# Redesigning a minibinder against an ArsR family regulator

The target was an ArsR family transcriptional regulator from Verrucomicrobiota.

Target sequence: MYAVPSSGNATPAFLFKTLADPTRLRLLNLLASGETCVCELTDTLRVVQPKVSRHLAHLKRAGLVETRREGRWMHYRWAQHGDPLVRHVLAGLREWMARDHRMNGERRRRDQVCCRTGRRRTKGISNK

Starting binder sequence: QLKISEEQAERILKLFEEGKFDELMAEFNSIGKAELLEALAEQMEKKGLFNPNNILILIKMAGGINEEGKPDVSPEEFEEILKEVEKQ

Computed backbone of the complex, before any changes:
């Protein structure tokens, strides 16, 4: 069961400031295809897990992502509940990411990473 | 809760759409960049203007705001951002 985003205040300024980080945009891009675990994110981005986890916490506070615990594993996905402003912004980001060559390339690279949990990924965006 | 009126927010969006950088700069100096960003974002949502280009511009504008909502970029850099919007 996913924890509903509970960010204290998703003002437009806070939301867009949270998005104003290249690593956080790359994380959102990798999550656009569906639920992804932290290990796949770190392997794809080549960023150490503590830094990835801090960025994911920022995204969660802004209401952009939701979490699910499975044993000791944390899974992340784009928010599907909460503030309509956040959902509208995510929709526009999805449109941009689908046409951006660099973003497409990273999703394809993510698909090449071996899943250490043994679970198959579900896709949310078609690769190009 | 906004510190500006609905009418002021509508005027800010109109200035943005018309590329009137001088007048937007005056609003930036008057009400602060965070309030300007919030006014633009709320008006764009209300009117269905959250296309990819507008979202990326808002992200770039927000990148120039520190944690207290004050500018991290000079007025000149902010004006350059607005000129890029005009070219769209």
């Amino acid at each position: 069961m996913y924890a509903v985003p509970s960010s204290g205040n998703a003002t437009p300024a806070f939301l867009f400031k949270t998005l104003a980080d290249p690593t956080r945009l790359r994380l959102l891009n990798l999550l656009a295809s569906g639920e992804t675990c932290v290990c796949e994110l770190t392997d794809t981005l080549r960023v150490v897990q503590p830094k990835v986890s801090r960025h994911l916490a920022h995204l969660k506070r802004a209401g952009l992502v939701e979490t699910r615990r499975e044993g000791r594993w944390m899974h992340y996905r784009w928010a599907q509940h909460g503030d309509p402003l956040v959902r509208h912004v995510l929709a526009g980001l999805r449109e941009w990411m689908a046409r951006d060559h660099r973003m497409n390339g990273e999703r394809r690279r993510r698909d090449q990473v071996c899943c250490r949990t043994g679970r198959r990924r579900t896709k949310g965006i078609s690769n190009k | 809760q906004l510190k500006i009126s609905e009418e002021q927010a509508e005027r800010i969006l109109k200035l943005f759409e018309e590329g009137k950088f001088d007048e937007l700069m005056a609003e930036f100096n008057s009400i602060g960049k965070a309030e300007l960003l919030e006014a633009l974002a709320e008006q764009m949502e209300k009117k269905g203007l959250f296309n990819p280009n507008n979202i990326l511009i808002l992200i770039k504008m927000a990148g120039g705001i520190n944690e207290e909502g004050k500018p991290d970029v000079s007025p000149e850099e902010f004006e350059e951002i607005l000129k890029e919007v005009e070219k769209q």

None of these binders was made or assayed, so every structure and binding effect here is a prediction.

## 1. E38I and L56I

With the starting design as the template, E38I plus L56I was predicted to bind far worse. Binder Glu38, in helix 3, had rested against target Pro12 and Ala13, while Leu56, in helix 4, had met target Trp96. The candidate could not be placed reliably on the target. Isoleucine branches close to the backbone and may have fitted poorly, but the two changes could not be judged separately.

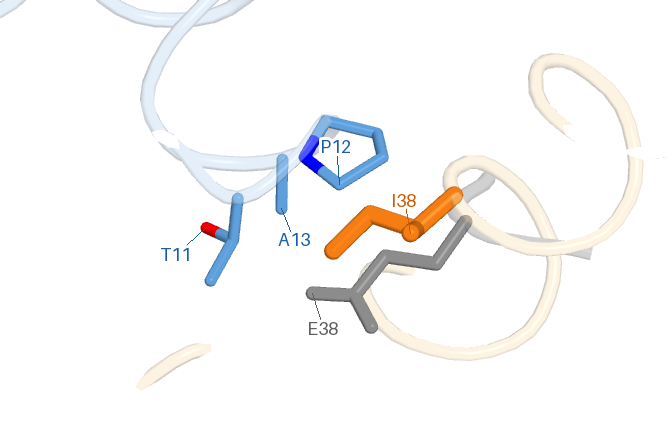
E38I laid onto the template's pose near target Thr11, Pro12 and Ala13, with the old side chain gray, the new one orange and target residues blue. The close-ups each come from a single predicted structure, whose polar contacts are dashed; a bond that most other predictions lack is treated as absent in the text.

## 2. L56F and I59W

Combining L56F and I59W in helix 4 was predicted to be severely damaging. Binder Leu56 had touched target Trp96, and Ile59 had fitted against target Phe16, Leu19 and Ala20. No dependable binding mode remained. Both replacements were hydrophobic, which suggests trouble with size or shape.

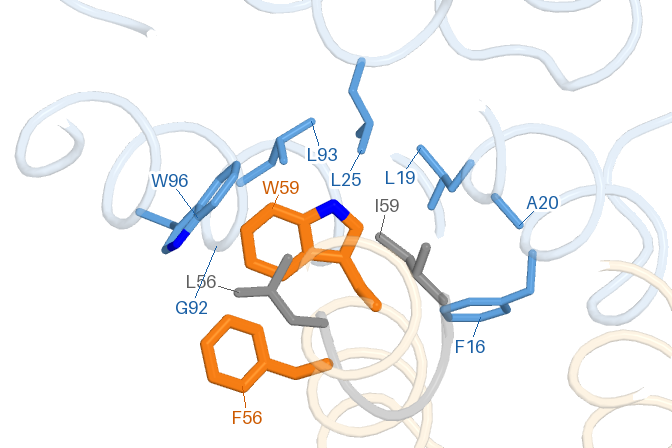
I59W and L56F with target residues including Phe16, Leu19, Ala20 and Trp96.

## 3. E45F and I81F

The candidate carrying E45F and I81F was predicted to bind better and became the template. In helix 3, binder Glu45 had lain against target Leu85 and His88, hydrogen bonding to the histidine. Phe45 gave up that bond, kept those neighbors and also reached target Pro84. A ring plausibly suited this largely nonpolar patch better than a carboxylate.

Binder position 81, in helix 5, made no consistent target contact before or after. That made Phe45 the easier change to explain, although its contribution was not isolated.

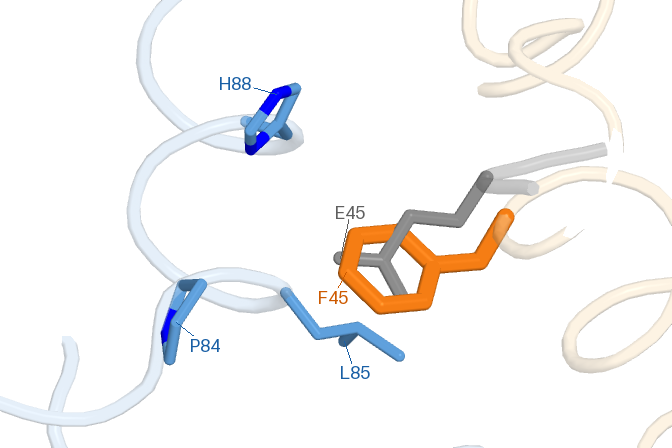
E45F beside target Pro84, Leu85 and His88.

## 4. E38T and I59Y

E38T together with I59Y was predicted to bind much worse. In the template, binder Glu38 touched target Pro12 and Ala13 and hydrogen bonded to the Ala13 backbone, while binder Ile59 met target Phe16, Leu19 and Ala20. The candidate's placement was too uncertain to read contacts from. Threonine may have fallen short of the backbone, or tyrosine may have crowded the nonpolar patch.

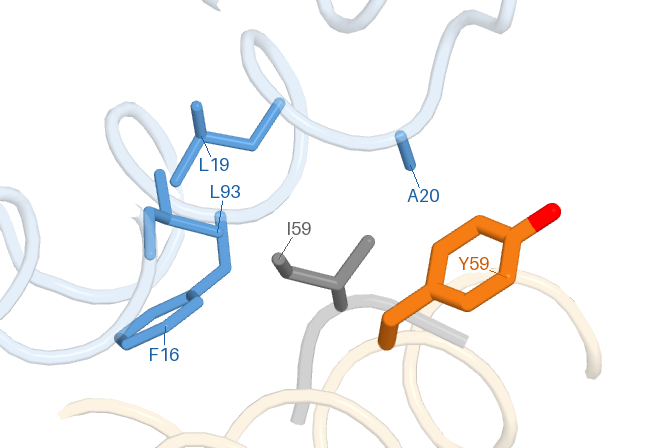
I59Y superimposed on the template's pose, with target Phe16, Leu19, Ala20 and Leu93.

## 5. I55Y and A62L

Two enlargements in helix 4, I55Y and A62L, were predicted to be highly damaging as a pair. Binder Ile55 had nestled against target Val89, Gly92 and Leu93, and binder Ala62 against target Phe16. No convincing complex emerged, perhaps because the added bulk held the helix away from the target.

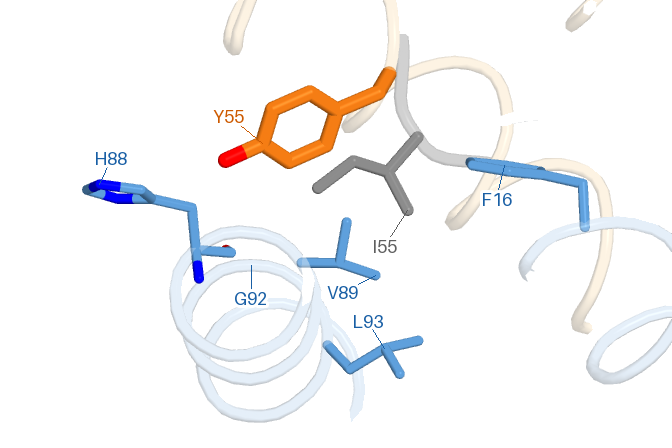
I55Y among target Phe16, His88, Val89, Gly92 and Leu93.

## 6. F50L

The single loop change F50L was predicted to be advantageous and was carried forward. Binder Phe50 had contacted target Phe16, Leu85 and Val89. Leu50 instead leaned on target His88 and hydrogen bonded to it through its own backbone.

Elsewhere, binder Phe81 now reached target Leu25 and Trp96. Less helpfully, binder Glu84 came near the similarly charged target Asp100, binder Glu38 lost its bond to target Ala13, and binder Ala41 left target Pro12. The smaller loop residue probably let the binder settle more favorably overall.

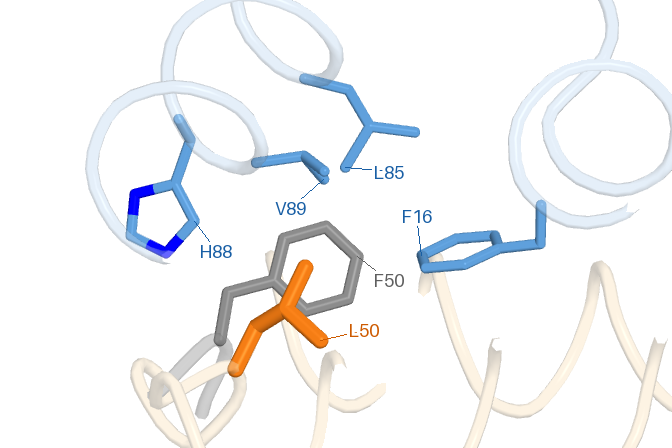
F50L with target Phe16, Leu85, His88 and Val89.

## 7. L50D and F78L

With L50D and F78L, the design was predicted to bind far worse. Binder Asp50 still touched and hydrogen bonded to target His88, though the backbone bond made by Leu50 was gone. In helix 5, binder Phe78 had covered target Ala20 and Pro22, whereas Leu78 found no lasting partner. Lost ring packing and the cost of partly burying a charge were both plausible causes.

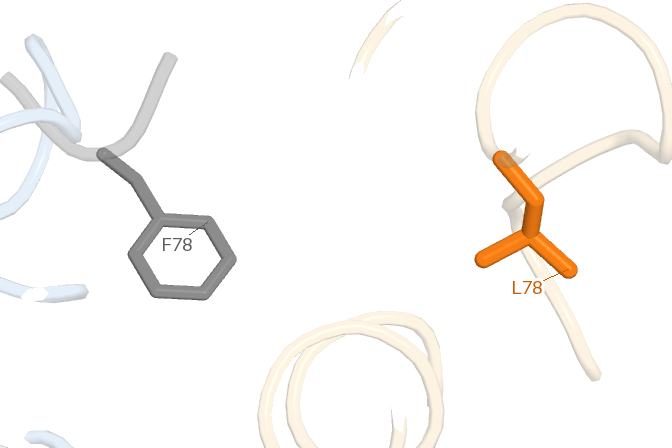
F78L, with the template laid onto the candidate's pose and no target residue near enough to draw.

## 8. I55T and I59L

The pairing of I55T with I59L was predicted to be very damaging. Binder Ile55 had contacted target Val89 and Leu93, and binder Ile59 had contacted target Phe16, Leu19 and Ala20. The candidate had no trustworthy docked arrangement. Neither change added bulk, so the polarity of threonine or the different branching of leucine may have been enough to spoil the fit.

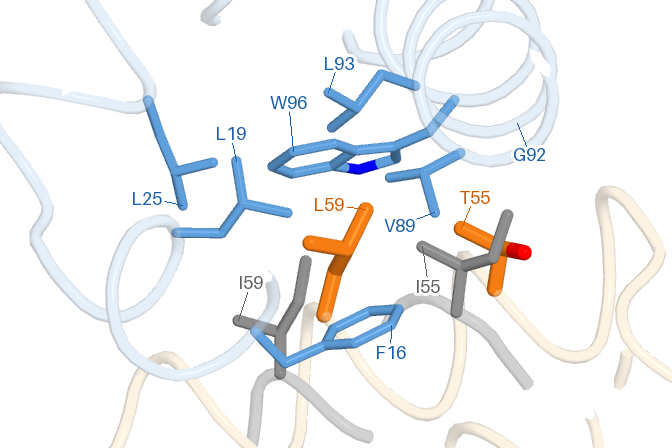
I59L and I55T with target residues including Phe16, Leu19, Val89 and Leu93.

## 9. A34E and L50S

A candidate with A34E and L50S was predicted to bind worse. Binder Ala34, in helix 3, had only grazed target Ala13; Glu34 pressed against it and formed a salt bridge to target Lys17. Binder Ser50 stayed against target His88 but lost the backbone hydrogen bond.

The binder also shifted, moving its Pro52 from target Gly92 to Trp96 and taking its Phe81 off that tryptophan. The new salt bridge apparently did not make up for the losses.

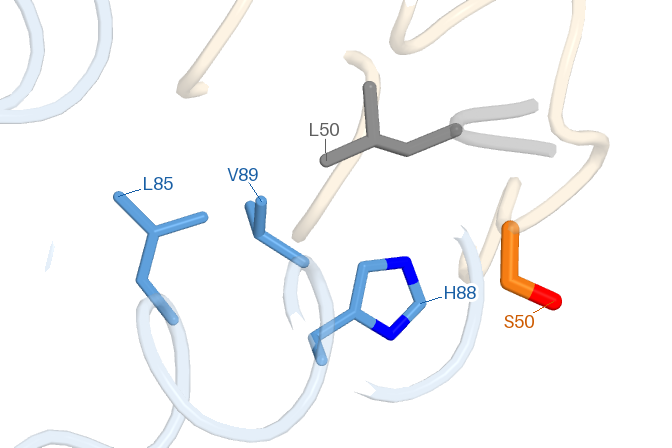
L50S near target Leu85, His88 and Val89.

## 10. L37K

On its own, L37K was predicted to be severely damaging. Binder Leu37, in helix 3, had sat against target Ala13, but Lys37 held no stable contact. Binder Glu38 also lost a hydrogen bond to target Thr11, and binder Phe81 lost target Trp96. An alanine methyl group offers nothing to a charge, so leucine probably provided a hydrophobic anchor that lysine could not.

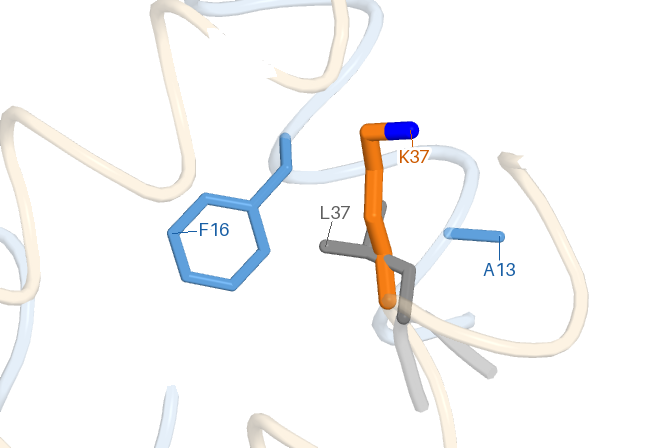
L37K next to target Ala13 and Phe16.

## 11. L58F and F78Y

Introducing L58F and F78Y gave a candidate predicted to bind much worse. In helix 4, binder Phe58 met target Phe16 as Leu58 had, but the neighboring binder Ile59 lost touch with that ring. Binder Tyr78 did not keep the packing of Phe78 against target Ala20 and Pro22, and binder Phe81 came off target Trp96. The larger residue at 58 may have displaced its neighbor, or the new hydroxyl may have been hard to bury.

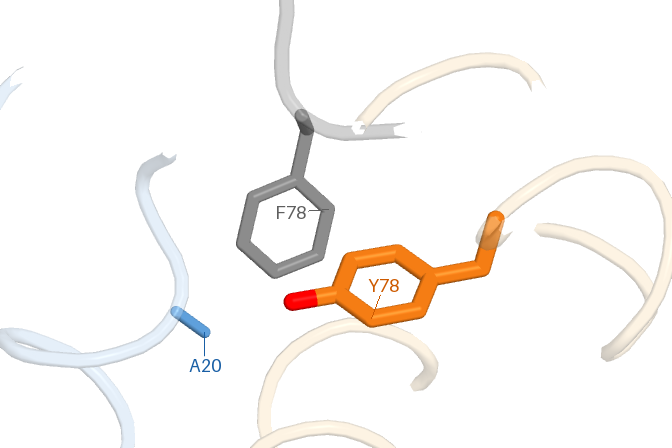
F78Y near target Ala20, with the template laid onto the candidate's pose.

## 12. A62V

A62V was predicted to bind worse. Binder Ala62 had touched target Phe16, and Val62 extended this to target Lys17 and Ala20. The close approach of binder Glu84 to target Asp100 also disappeared. These contacts did not explain the result, though valine's lower preference for helices could have contributed.

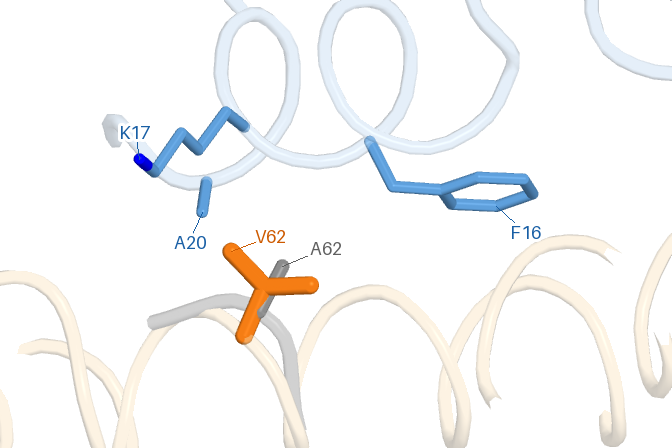
A62V alongside target Phe16, Lys17 and Ala20.

## 13. F45N and P52Y

Together, F45N and P52Y were predicted to be damaging. Binder Asn45 kept target Leu85 and hydrogen bonded to His88, but lacked the ring's packing against target Pro84 and His88. In helix 4, binder Tyr52 added target Trp96 to the proline's contacts with Gly92 and Glu95.

As the binder moved, its Glu38 regained the bond to target Ala13, but its Leu50 left target His88 and its Ile59 left target Phe16. Those losses may have outweighed the gains.

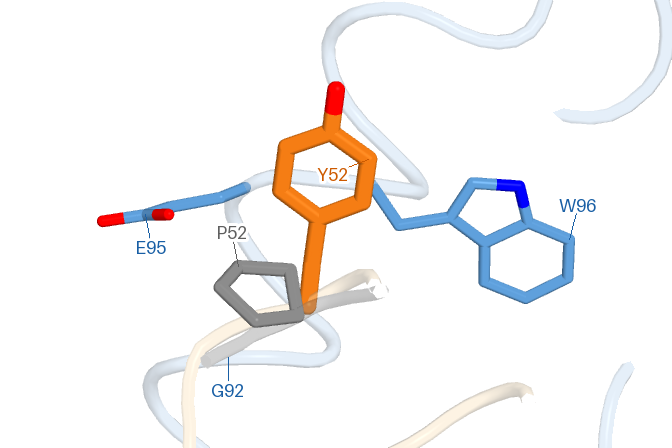
P52Y with target Gly92, Glu95 and Trp96.

## 14. L37R and E84D

The L37R and E84D candidate was predicted to bind worse. Binder Arg37 only brushed target Ala13, where leucine had packed, and binder Glu38 lost its hold on target Thr11 and Ala13. In helix 5, binder Glu84 had lain near target Asp100 while forming a salt bridge with target Arg102. The shorter Asp84 scarcely reached either, so easing a repulsion also cost an attraction. The result fitted a preference for leucine at 37, without isolating it.

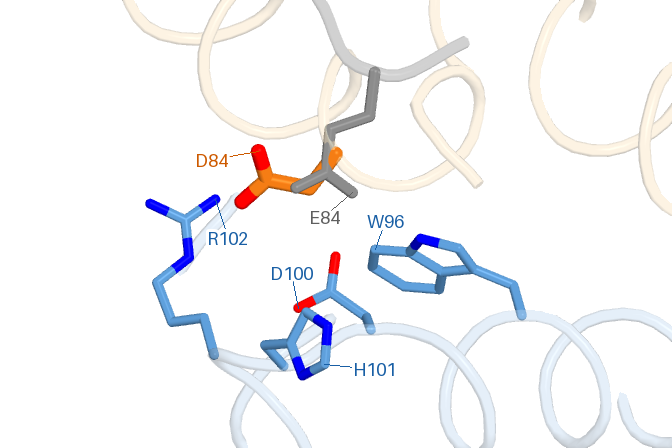
E84D near target Trp96, Asp100, His101 and Arg102.

## 15. E38N and V73M

E38N with V73M was predicted to bind better, and both changes entered the template. Binder Glu38 had hydrogen bonded to target Thr11 and touched Pro12 and Ala13; Asn38 instead bonded to the backbone of target Ala13. The binder's loop residue Val73 had contacted target Asp21 and Pro22, whereas Met73 had no persistent contact.

The binder repositioned, bringing its Ala41 back onto target Pro12. Its Phe78 left target Ala20 and Pro22, and its Phe81 left target Leu25. A short, neutral amide may have seated helix 3 better, but neither change was tried alone.

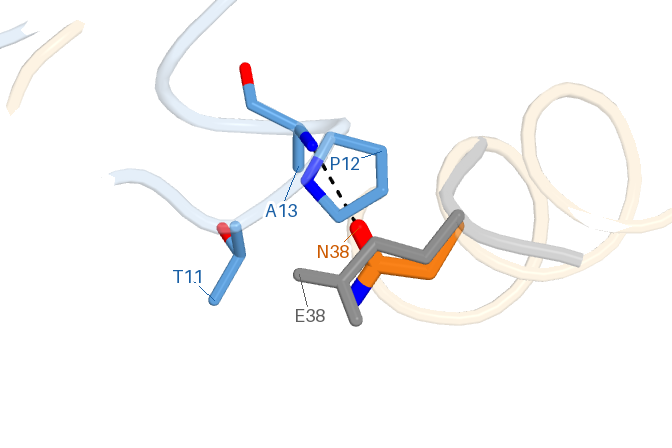
E38N beside target Thr11, Pro12 and Ala13.

## 16. S30A

S30A was predicted to be tolerated, with binding about the same, and was not kept. Neither serine nor alanine at this site in the binder's helix 2 consistently touched the target, which probably explained the indifference.

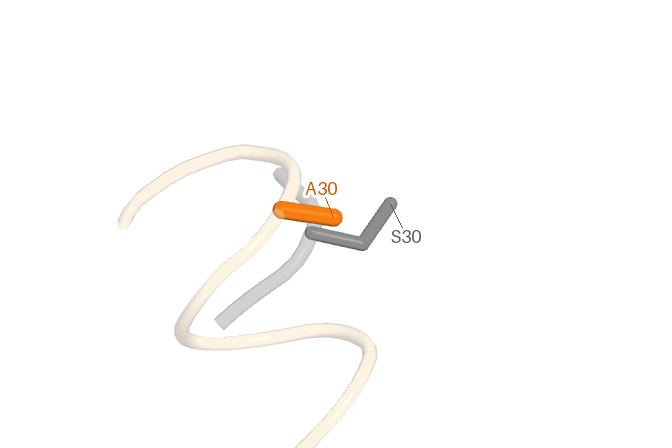
S30A, with no target residue close enough to show.

## 17. E68D

Predicted binding was essentially unchanged by E68D, so the template stayed as it was. The change shortened a side chain in a binder loop while preserving its charge, and neither version engaged the target steadily.

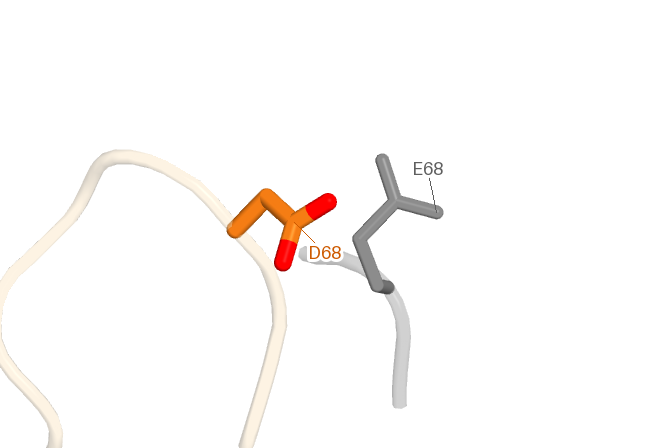
E68D, with the template overlaid on the candidate's pose and no target residue within drawing range.

## 18. I55K and L56I

A design bearing I55K and L56I was predicted to bind far worse. Binder Ile55 had lain against target Val89, Gly92 and Leu93, and binder Leu56 against target Trp96. The candidate found no reliable orientation. Burying lysine was a likely cost, although L56I had also appeared in candidate 1 and could have shared the blame.

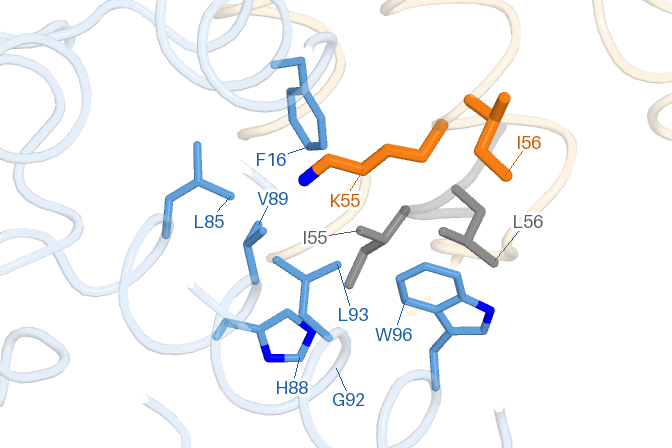
I55K and L56I laid onto the template's pose, with target residues including Val89, Gly92, Leu93 and Trp96.

## 19. I59K

I59K alone was predicted to be highly damaging. Binder Ile59 had fitted against target Phe16, Leu19 and Ala20, and with lysine the complex could not be modelled with confidence. Those nonpolar side chains offered no partner for a charge, which probably explained the loss. Unlike the earlier paired changes, this one showed that position 59 was sensitive by itself.

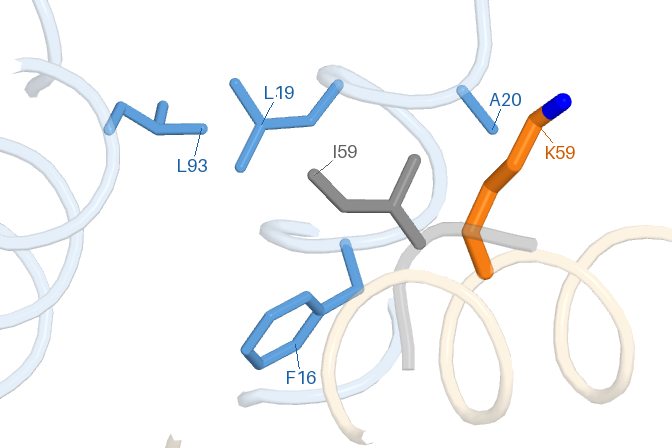
I59K superimposed on the template's pose, with target Phe16, Leu19, Ala20 and Leu93.

## The best design and what the target favored

Candidate 15 was the best overall. It carried E38N, E45F, F50L, V73M and I81F, had a confidently modelled interface, and was predicted to bind far better than the starting design.

Final binder sequence: QLKISEEQAERILKLFEEGKFDELMAEFNSIGKAELLNALAEQMFKKGLLNPNNILILIKMAGGINEEGKPDMSPEEFEEFLKEVEKQ

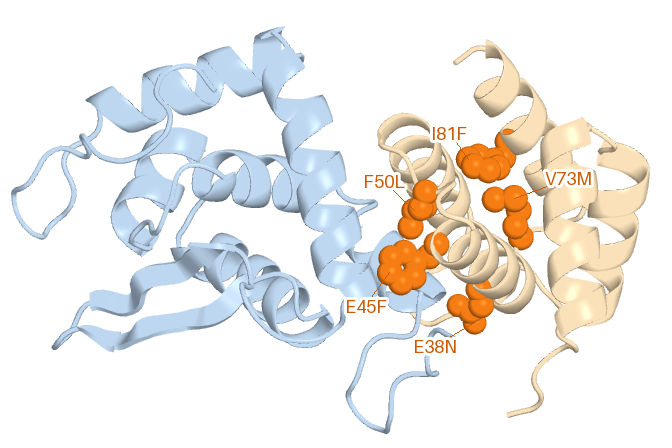
The whole final complex, with the target pale blue, the binder pale orange and side chains that differ from the start as orange spheres.

The predictions favored a closely fitted aliphatic face on the binder's helix 4. Its Ile55 met target Val89, Gly92 and Leu93, and its Ile59 met target Phe16, Leu19 and Ala20. Binder Leu56 lay against target Trp96, while binder Leu58 and the small Ala62 lay against target Phe16. Every candidate that altered 55 or 59 was predicted to bind far worse, although 55 was never changed alone.

On helix 3, they favored hydrophobic Leu37 against target Ala13. The best design also had an amide at 38 for the backbone of target Ala13 and an aromatic ring at 45 over target Pro84, Leu85 and His88, each of which arrived with a second change. At binder loop position 50, beside target His88, leucine was preferred to phenylalanine, and candidates with aspartate or serine there fared worse.

The predictions argued against lysine at binder positions 37 and 59 and against enlarging Ala62. Paired changes also warned against aromatic or polar substitutions on the aliphatic face of helix 4. Extra contacts or a new salt bridge did not ensure better predicted binding, and the favored candidates all left that face intact.